# A minibinder against the McjB C-terminal domain

Target, a microcin J25-processing protein McjB C-terminal domain-containing protein from Pseudomonadota: MPGPEAILIRKWRAWRRLPAPVRALFVPTWCLLGGARLATLLLPFRRLAPHLGKHLGNTAFSPLLAPGQVARAAQIGQVVELAARYAPWRARCHEQAIVARVWLGGFKIPYVLYYGVGKGMDGTLQAHAWVCAGPVNVTGGDSWAEFTVVGAFFGPG

Starting minibinder, 85 residues: MKKYKLSPNQLKVVDILFFVLDLAYGDNDQDPDFVVEFLPKFFKNLSPEELKEFFRKNKKKKSYEERKEKFIEFLEKKGGLKIFQ

Modelled complex:
Amino acid sequence: MPGPEAILIRKWRAWRRLPAPVRALFVPTWCLLGGARLATLLLPFRRLAPHLGKHLGNTAFSPLLAPGQVARAAQIGQVVELAARYAPWRARCHEQAIVARVWLGGFKIPYVLYYGVGKGMDGTLQAHAWVCAGPVNVTGGDSWAEFTVVGAFFGPG
Amino acid sequence: MKKYKLSPNQLKVVDILFFVLDLAYGDNDQDPDFVVEFLPKFFKNLSPEELKEFFRKNKKKKSYEERKEKFIEFLEKKGGLKIFQ
């Protein structure tokens, strides 16, 4: 059984192996997830929607990215997923999409934030949110194909 | 206070759907076709024609929150929200 000291050493080594840009964004991302959770708890969707981007209806769209933007978008996806794992509050697809949108806007990377509805794995009606930046599925995982897009929000970067 | 049969999670889904539908049927020419044709498949006894008529009757004469409340009531009257077999 590893002791507390061995666990801390392993976590520190895992931390050091992260790309430097991901490490730099971790604490701010963790805080932003808290803010996003608070916003989703306190605000109805119509109040959140103007802050997500330009509403495109339900149209899918894939903006072109420079290679440096592709790399940065992937780093944003990595740090959002990592910070959500360590958040003490609920940080699911909606909160992650909001935070990813904030970072992508800040780094001037074009993105589309999608909302979809579909039948979830348990057969219940579910909504899902995901963010794409060109070829990068920044947040939302691989299951987005099972959802029907009902809203798309574009940020030009 | 309003009392609905829908769960808090279901109301969150309806919150998103109503926003999208209200814009599609409003003054903005958004493309509602997919949501209008797709969404009734999730609700017992709802047709695309009924959905269009709802939004026509409830267009802009009431506050957004009042229109959303009427939408929830409308959905519940259509045999409840059939949220998965």

The site combined the target's helical residues Phe45, Arg46 and Ala49 with strand residues including Tyr115, Val117, Leu125 and Val150. The binder laid helix 1 across this largely hydrophobic surface, with helix 2, helix 4 and its C-terminal tail adding contacts. All structures here were predicted, and every effect on binding was inferred from those models rather than measured.

## Helix 1 and the Phe45 face

The first variant carried F19V. The binder's Phe19 had rested against the target's Phe45, Arg46, Ala49 and Phe153. The swap underperformed the starting design in silico. Val19 reached only Phe45 and Arg46, and although neighboring binder residues picked up contacts, a short branched side chain probably could not cover the patch as the ring had.

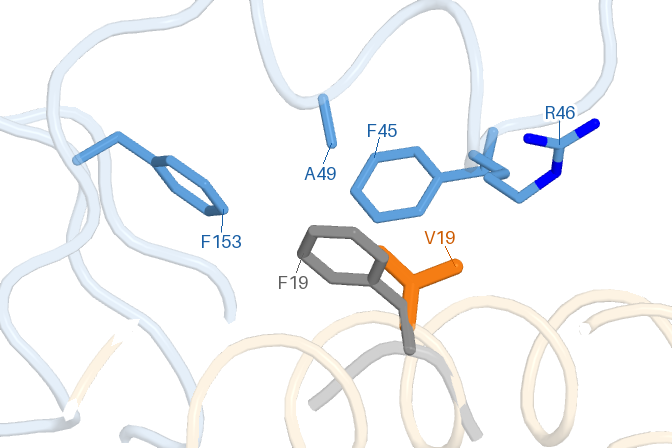
F19V near the target's Phe45, Arg46, Ala49 and Phe153, with the old side chain gray, the new one orange and target residues blue. Throughout, dashed lines are the polar contacts of just the one model drawn; the text follows the consensus of the predictions, so the two can differ.

V13N and I16Y came together. The binder's Val13 had lain along the target's Leu125, Gln126 and Ala127, and Ile16 against its Phe45 and Tyr115. The pair was predicted to diminish binding severely. No reliable pose emerged. A polar amide in a nonpolar contact, or a large ring in a space fitted to isoleucine, could each explain that.

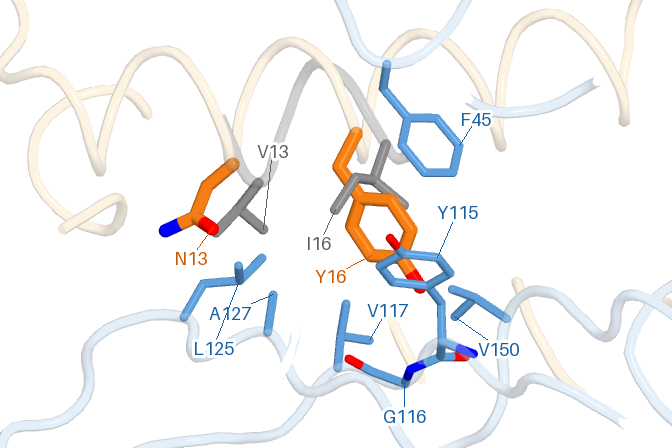
I16Y and V13N, with the target's Phe45, Tyr115, Leu125 and Ala127.

## Helix 2, helix 4 and the tail

The next variant combined Y64D, E65D and F84N. In helix 4, Tyr64 had leaned on the target's Arg46 while Glu65 formed a salt bridge with it; the tail's Phe84 had touched the target's Thr124. This variant fell far below the starting design in silico and could not be placed with confidence. Aspartate keeps glutamate's charge but has less reach and suits helices poorly, so two adjacent aspartates may have unsettled helix 4, though no swap was isolated.

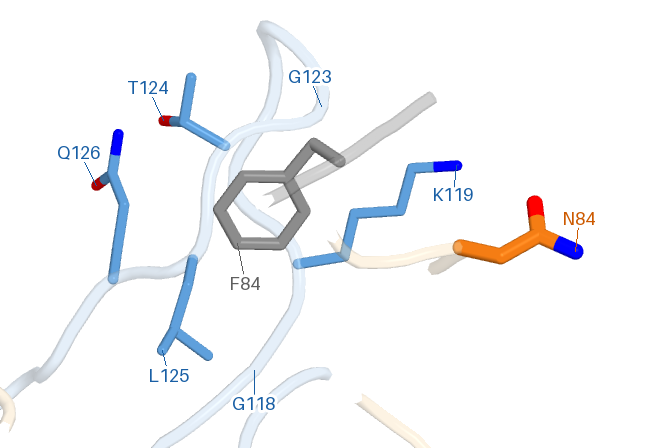
F84N, with the variant laid onto the earlier design's pose, near the target's Gly123, Thr124 and Leu125.

F42V changed a helix 2 residue that had contacted the target's Gly118 and Leu125. It was predicted to boost binding, and this variant became the current lead. Val42 kept only the Leu125 contact, while the binder's Leu17 lost touch with the target's Val150. Lost contacts do not explain a gain, but perhaps the smaller side chain let the helices settle more comfortably.

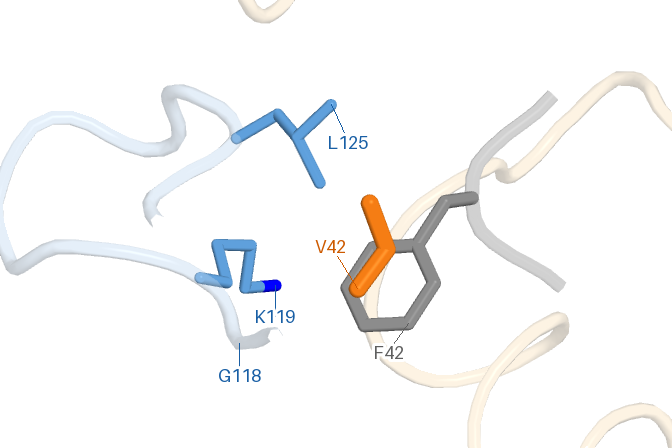
F42V beside the target's Gly118, Lys119 and Leu125.

V13H and Y64F revisited Val13, on the target's Leu125–Ala127 stretch, and Tyr64, on its Arg46. In silico, the variant underperformed the current lead by a wide margin. Its placement was again uncertain. Y64F removes only a hydroxyl, so the bulkier, more polar histidine at position 13 was the likelier culprit.

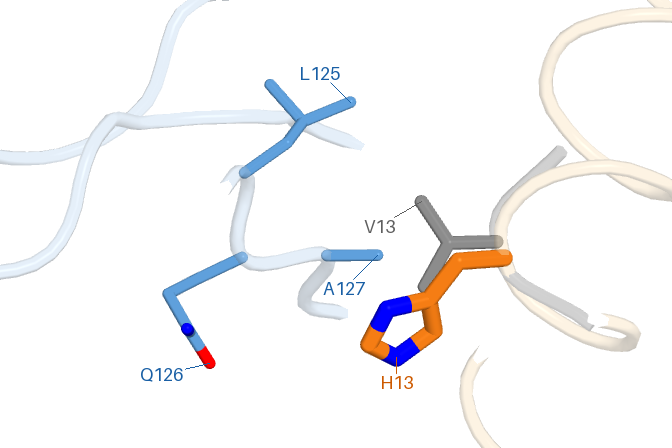
V13H against the target's Leu125, Gln126 and Ala127.

## Helix 1 over the aromatic patch

D15Y, I16L and I83V followed. The binder's Asp15 had touched the target's Pro44 and Phe45, hydrogen-bonding to the Phe45 backbone. Ile16 had met the target's Phe45 and Tyr115, and Ile83 had grazed its Gly123–Leu125 stretch. Predicted binding diminished sharply. The pose shifted, and Leu16 kept both partners while Tyr15 and Val83 made no lasting contact. Losing the hydrogen bond may have mattered, as may the changed shape at position 16.

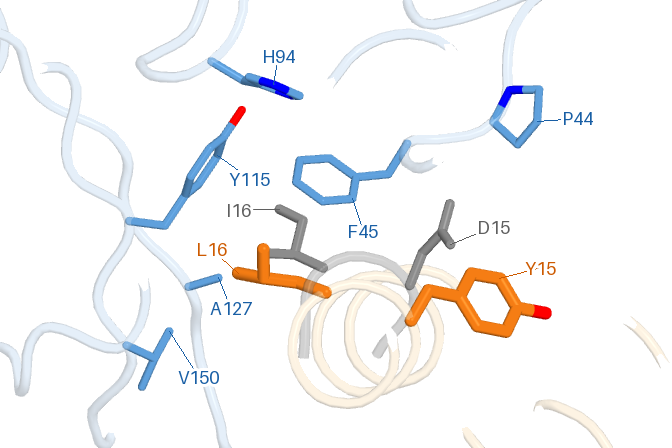
I16L and D15Y, with the target's Pro44, Phe45 and Tyr115.

Another variant paired N9E with V20F. The binder's Asn9 had only brushed the target's Arg90, and Val20 had touched just its Val150. This combination outperformed the current lead in silico and replaced it. Glu9 formed a salt bridge with Arg90, and Phe20 nestled among the target's Phe45, His55, Tyr115, Val150, Gly151 and Phe153. The ring appeared to fill an aromatic pocket that valine had left mostly empty, although the two swaps shared the credit.

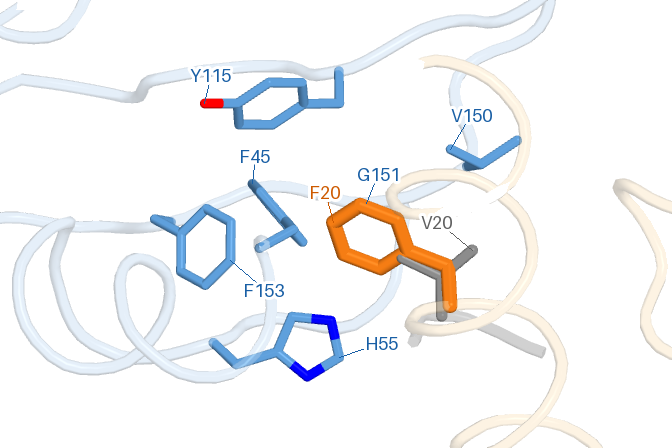
V20F among the target's Phe45, His55, Tyr115, Val150, Gly151 and Phe153.

F19Y and F20Y each added a hydroxyl. The binder's Phe19 had covered the target's Phe45, Arg46 and Ala49, and Phe20 had occupied the pocket just described. The modelled result was a steep drop in binding. Yet the contacts hardly changed, with Tyr20 losing only the target's Tyr115. A hydroxyl buried without a hydrogen-bond partner is costly, which may have been the problem at either position.

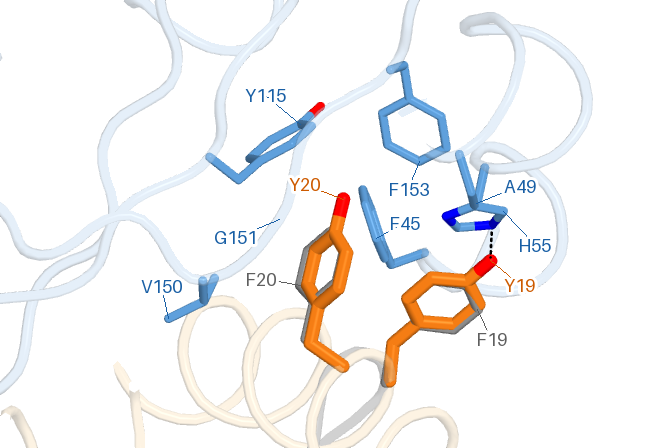
F20Y and F19Y, with the target's Phe45, Ala49, His55, Tyr115 and Phe153.

## The rim and the central pocket

Y64W and F84Q altered Tyr64, still on the target's Arg46, and Phe84, by then only skimming its Thr124. The variant performed about level with the current lead in silico and was not kept. Trp64 also lay against Arg46, while Gln84 made no persistent contact. Either ring could apparently support the arginine, and position 84 seemed to contribute little.

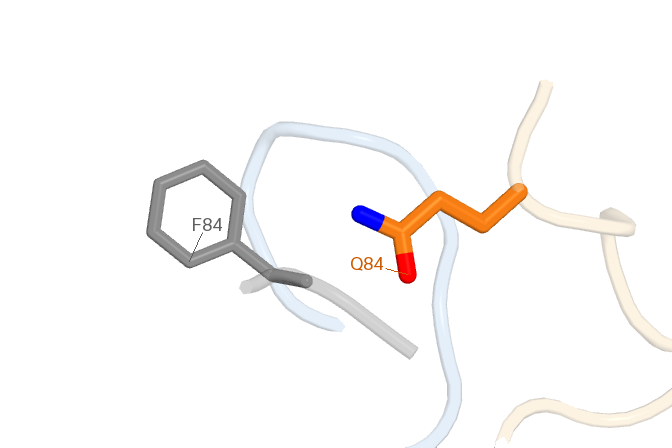
F84Q, with the old binder laid onto the new pose and no target residue close enough to draw.

I16M, F20A and L81F were tried together. The binder's Ile16 had contacted the target's Phe45 and Tyr115, Phe20 had filled the aromatic pocket, and Leu81 had no regular partner on the target. These swaps were predicted to diminish binding. Met16 kept its contacts and added the target's Val150, but Ala20 touched Val150 alone, and Phe81 stayed clear. Emptying the pocket was the most plausible cause, consistent with the earlier gain when Phe20 arrived.

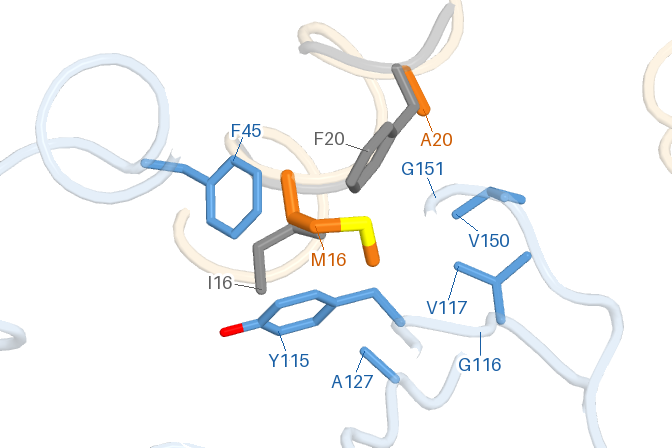
I16M and F20A, with the target's Phe45, Tyr115, Val150 and Gly151.

## The strand edge near Thr148 and Leu125

F38T and K41D both fell in helix 2. Phe38 had pressed on the target's Val117 and Thr148, and Lys41 had lightly touched its Lys119 and Thr148. Predicted binding was essentially unchanged, so the current lead stayed. Thr38 only grazed Thr148, and Asp41 had no stable contact. Giving up a ring and reversing a charge so cheaply suggested that this edge carried little load.

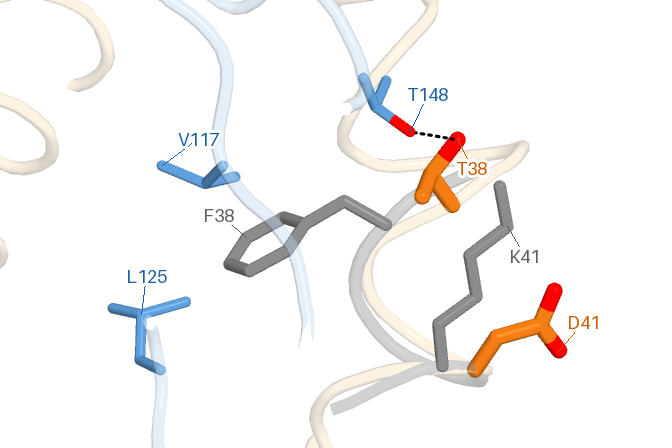
F38T and K41D near the target's Val117, Leu125 and Thr148.

Next came E37K and I83V. The binder's Glu37 had rested on the target's Thr148, while Ile83 had made glancing contact with its Thr124 and Leu125. The variant roughly matched the current lead in silico without displacing it. Lys37 drew back from Thr148, and Val83 settled onto Leu125 as the binder's Val42 left it. These looked like minor trades at a tolerant margin.

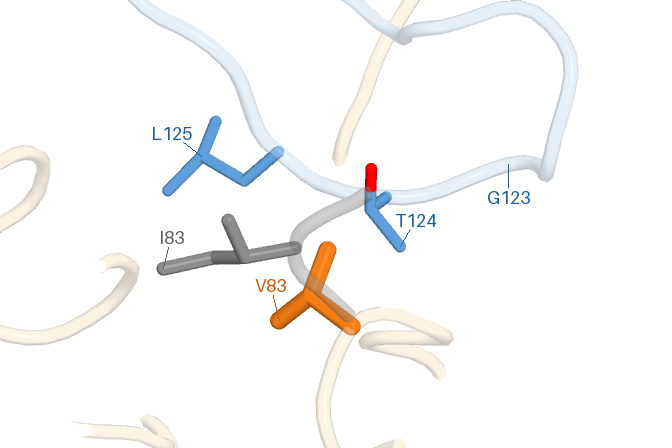
I83V, with the old binder laid onto the new pose, beside the target's Gly123, Thr124 and Leu125.

L17F and K82H changed Leu17, which had touched the target's Val117, and Lys82, which had made no consistent contact. They were predicted neither to boost nor to diminish binding appreciably, and were left behind. Phe17 spanned the target's Val117 and Leu125, and His82 met its Thr124. The binder's Val42 again lost Leu125, so the new packing may largely have replaced old packing.

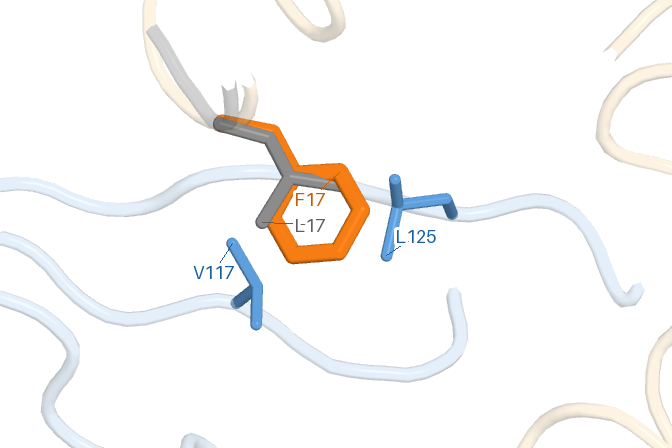
L17F beside the target's Val117 and Leu125.

## Around helix 1 and the Asn58 loop

K12F, F34L and V35H formed the next variant. The binder's Lys12 had hydrogen-bonded to the backbone of the target's Thr40, Phe34 had sat on its Val150, and Val35 had no dependable contact. The trio outperformed the current lead in silico and was carried forward. In a shifted pose, Phe12 lay against the target's His94 and Ala127, Leu34 touched its Asn58 and formed a backbone hydrogen bond with it, and His35 brushed its His55, Gly57 and Asn58. The binder's Leu17 and Phe38 reached the target's Val150, and Phe19 regained its Phe153. Broader nonpolar packing may have outweighed the loss of Asp15's hydrogen bond, but no single swap could be credited.

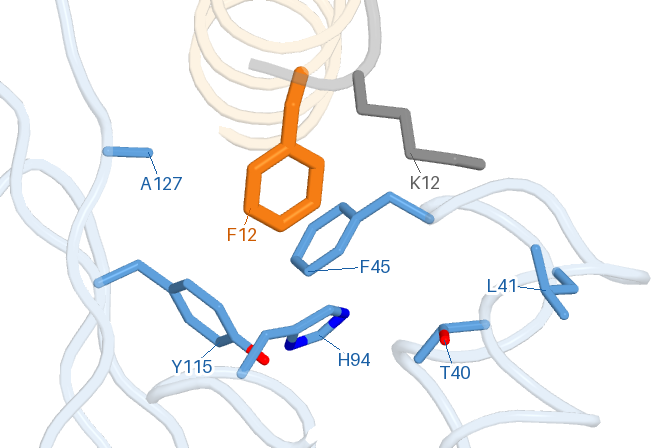
K12F, with the target's Thr40, Phe45, His94, Tyr115 and Ala127.

F18S replaced a helix 1 residue that had made no sustained contact with the target. It underperformed the current lead badly in silico. Ser18 was equally out of contact, so the interface offered no explanation. Phe18 may instead have braced the binder's own fold, which a small polar side chain would do poorly.

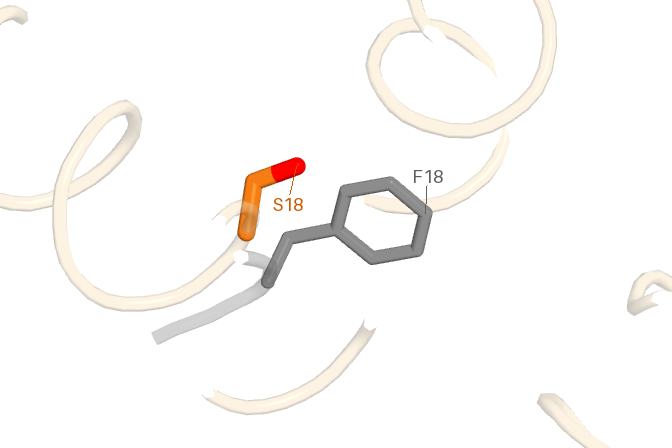
F18S, with no target residue close enough to draw.

## The interface as a whole

The best design carried N9E, K12F, V20F, F34L, V35H and F42V. It far outperformed the starting design in silico, with a confidently predicted interface.

Final sequence: MKKYKLSPEQLFVVDILFFFLDLAYGDNDQDPDLHVEFLPKVFKNLSPEELKEFFRKNKKKKSYEERKEKFIEFLEKKGGLKIFQ

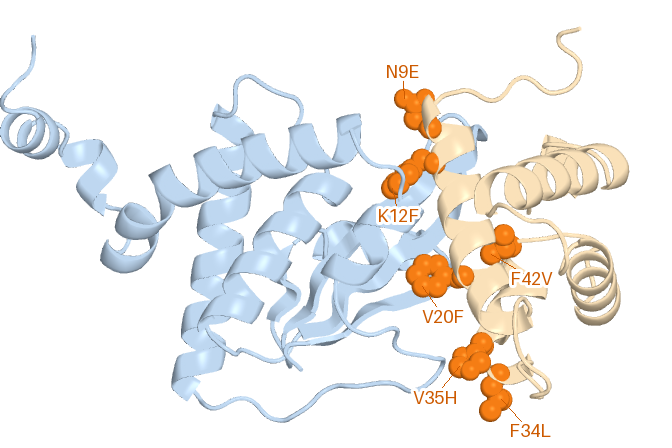
The final complex, with the target pale blue, the binder pale orange and side chains that differ from the start as orange spheres.

The predictions favored a hydrophobic helix 1 as the heart of the interface. That meant phenylalanine at binder position 19, over the target's Phe45, Arg46, Ala49 and Phe153, and at position 20, in the pocket lined by its His55, Tyr115 and Val150. Val13 on the target's Leu125–Ala127 stretch and Ile16 against its Phe45 and Tyr115 appeared worth keeping, although neither was changed alone. Phe12 near the target's His94 and Leu34 on its Asn58 arrived as part of a favorable group. Binder position 42 did better with valine than phenylalanine, and position 64 accepted tyrosine or tryptophan against the target's Arg46. Positions 37, 38, 41 and 82–84 seemed comparatively forgiving.

The predictions argued against shrinking the binder's Phe19 or Phe20, making both tyrosine, or putting polar side chains at position 13. They also favored retaining its Phe18, despite the lack of any steady contact with the target.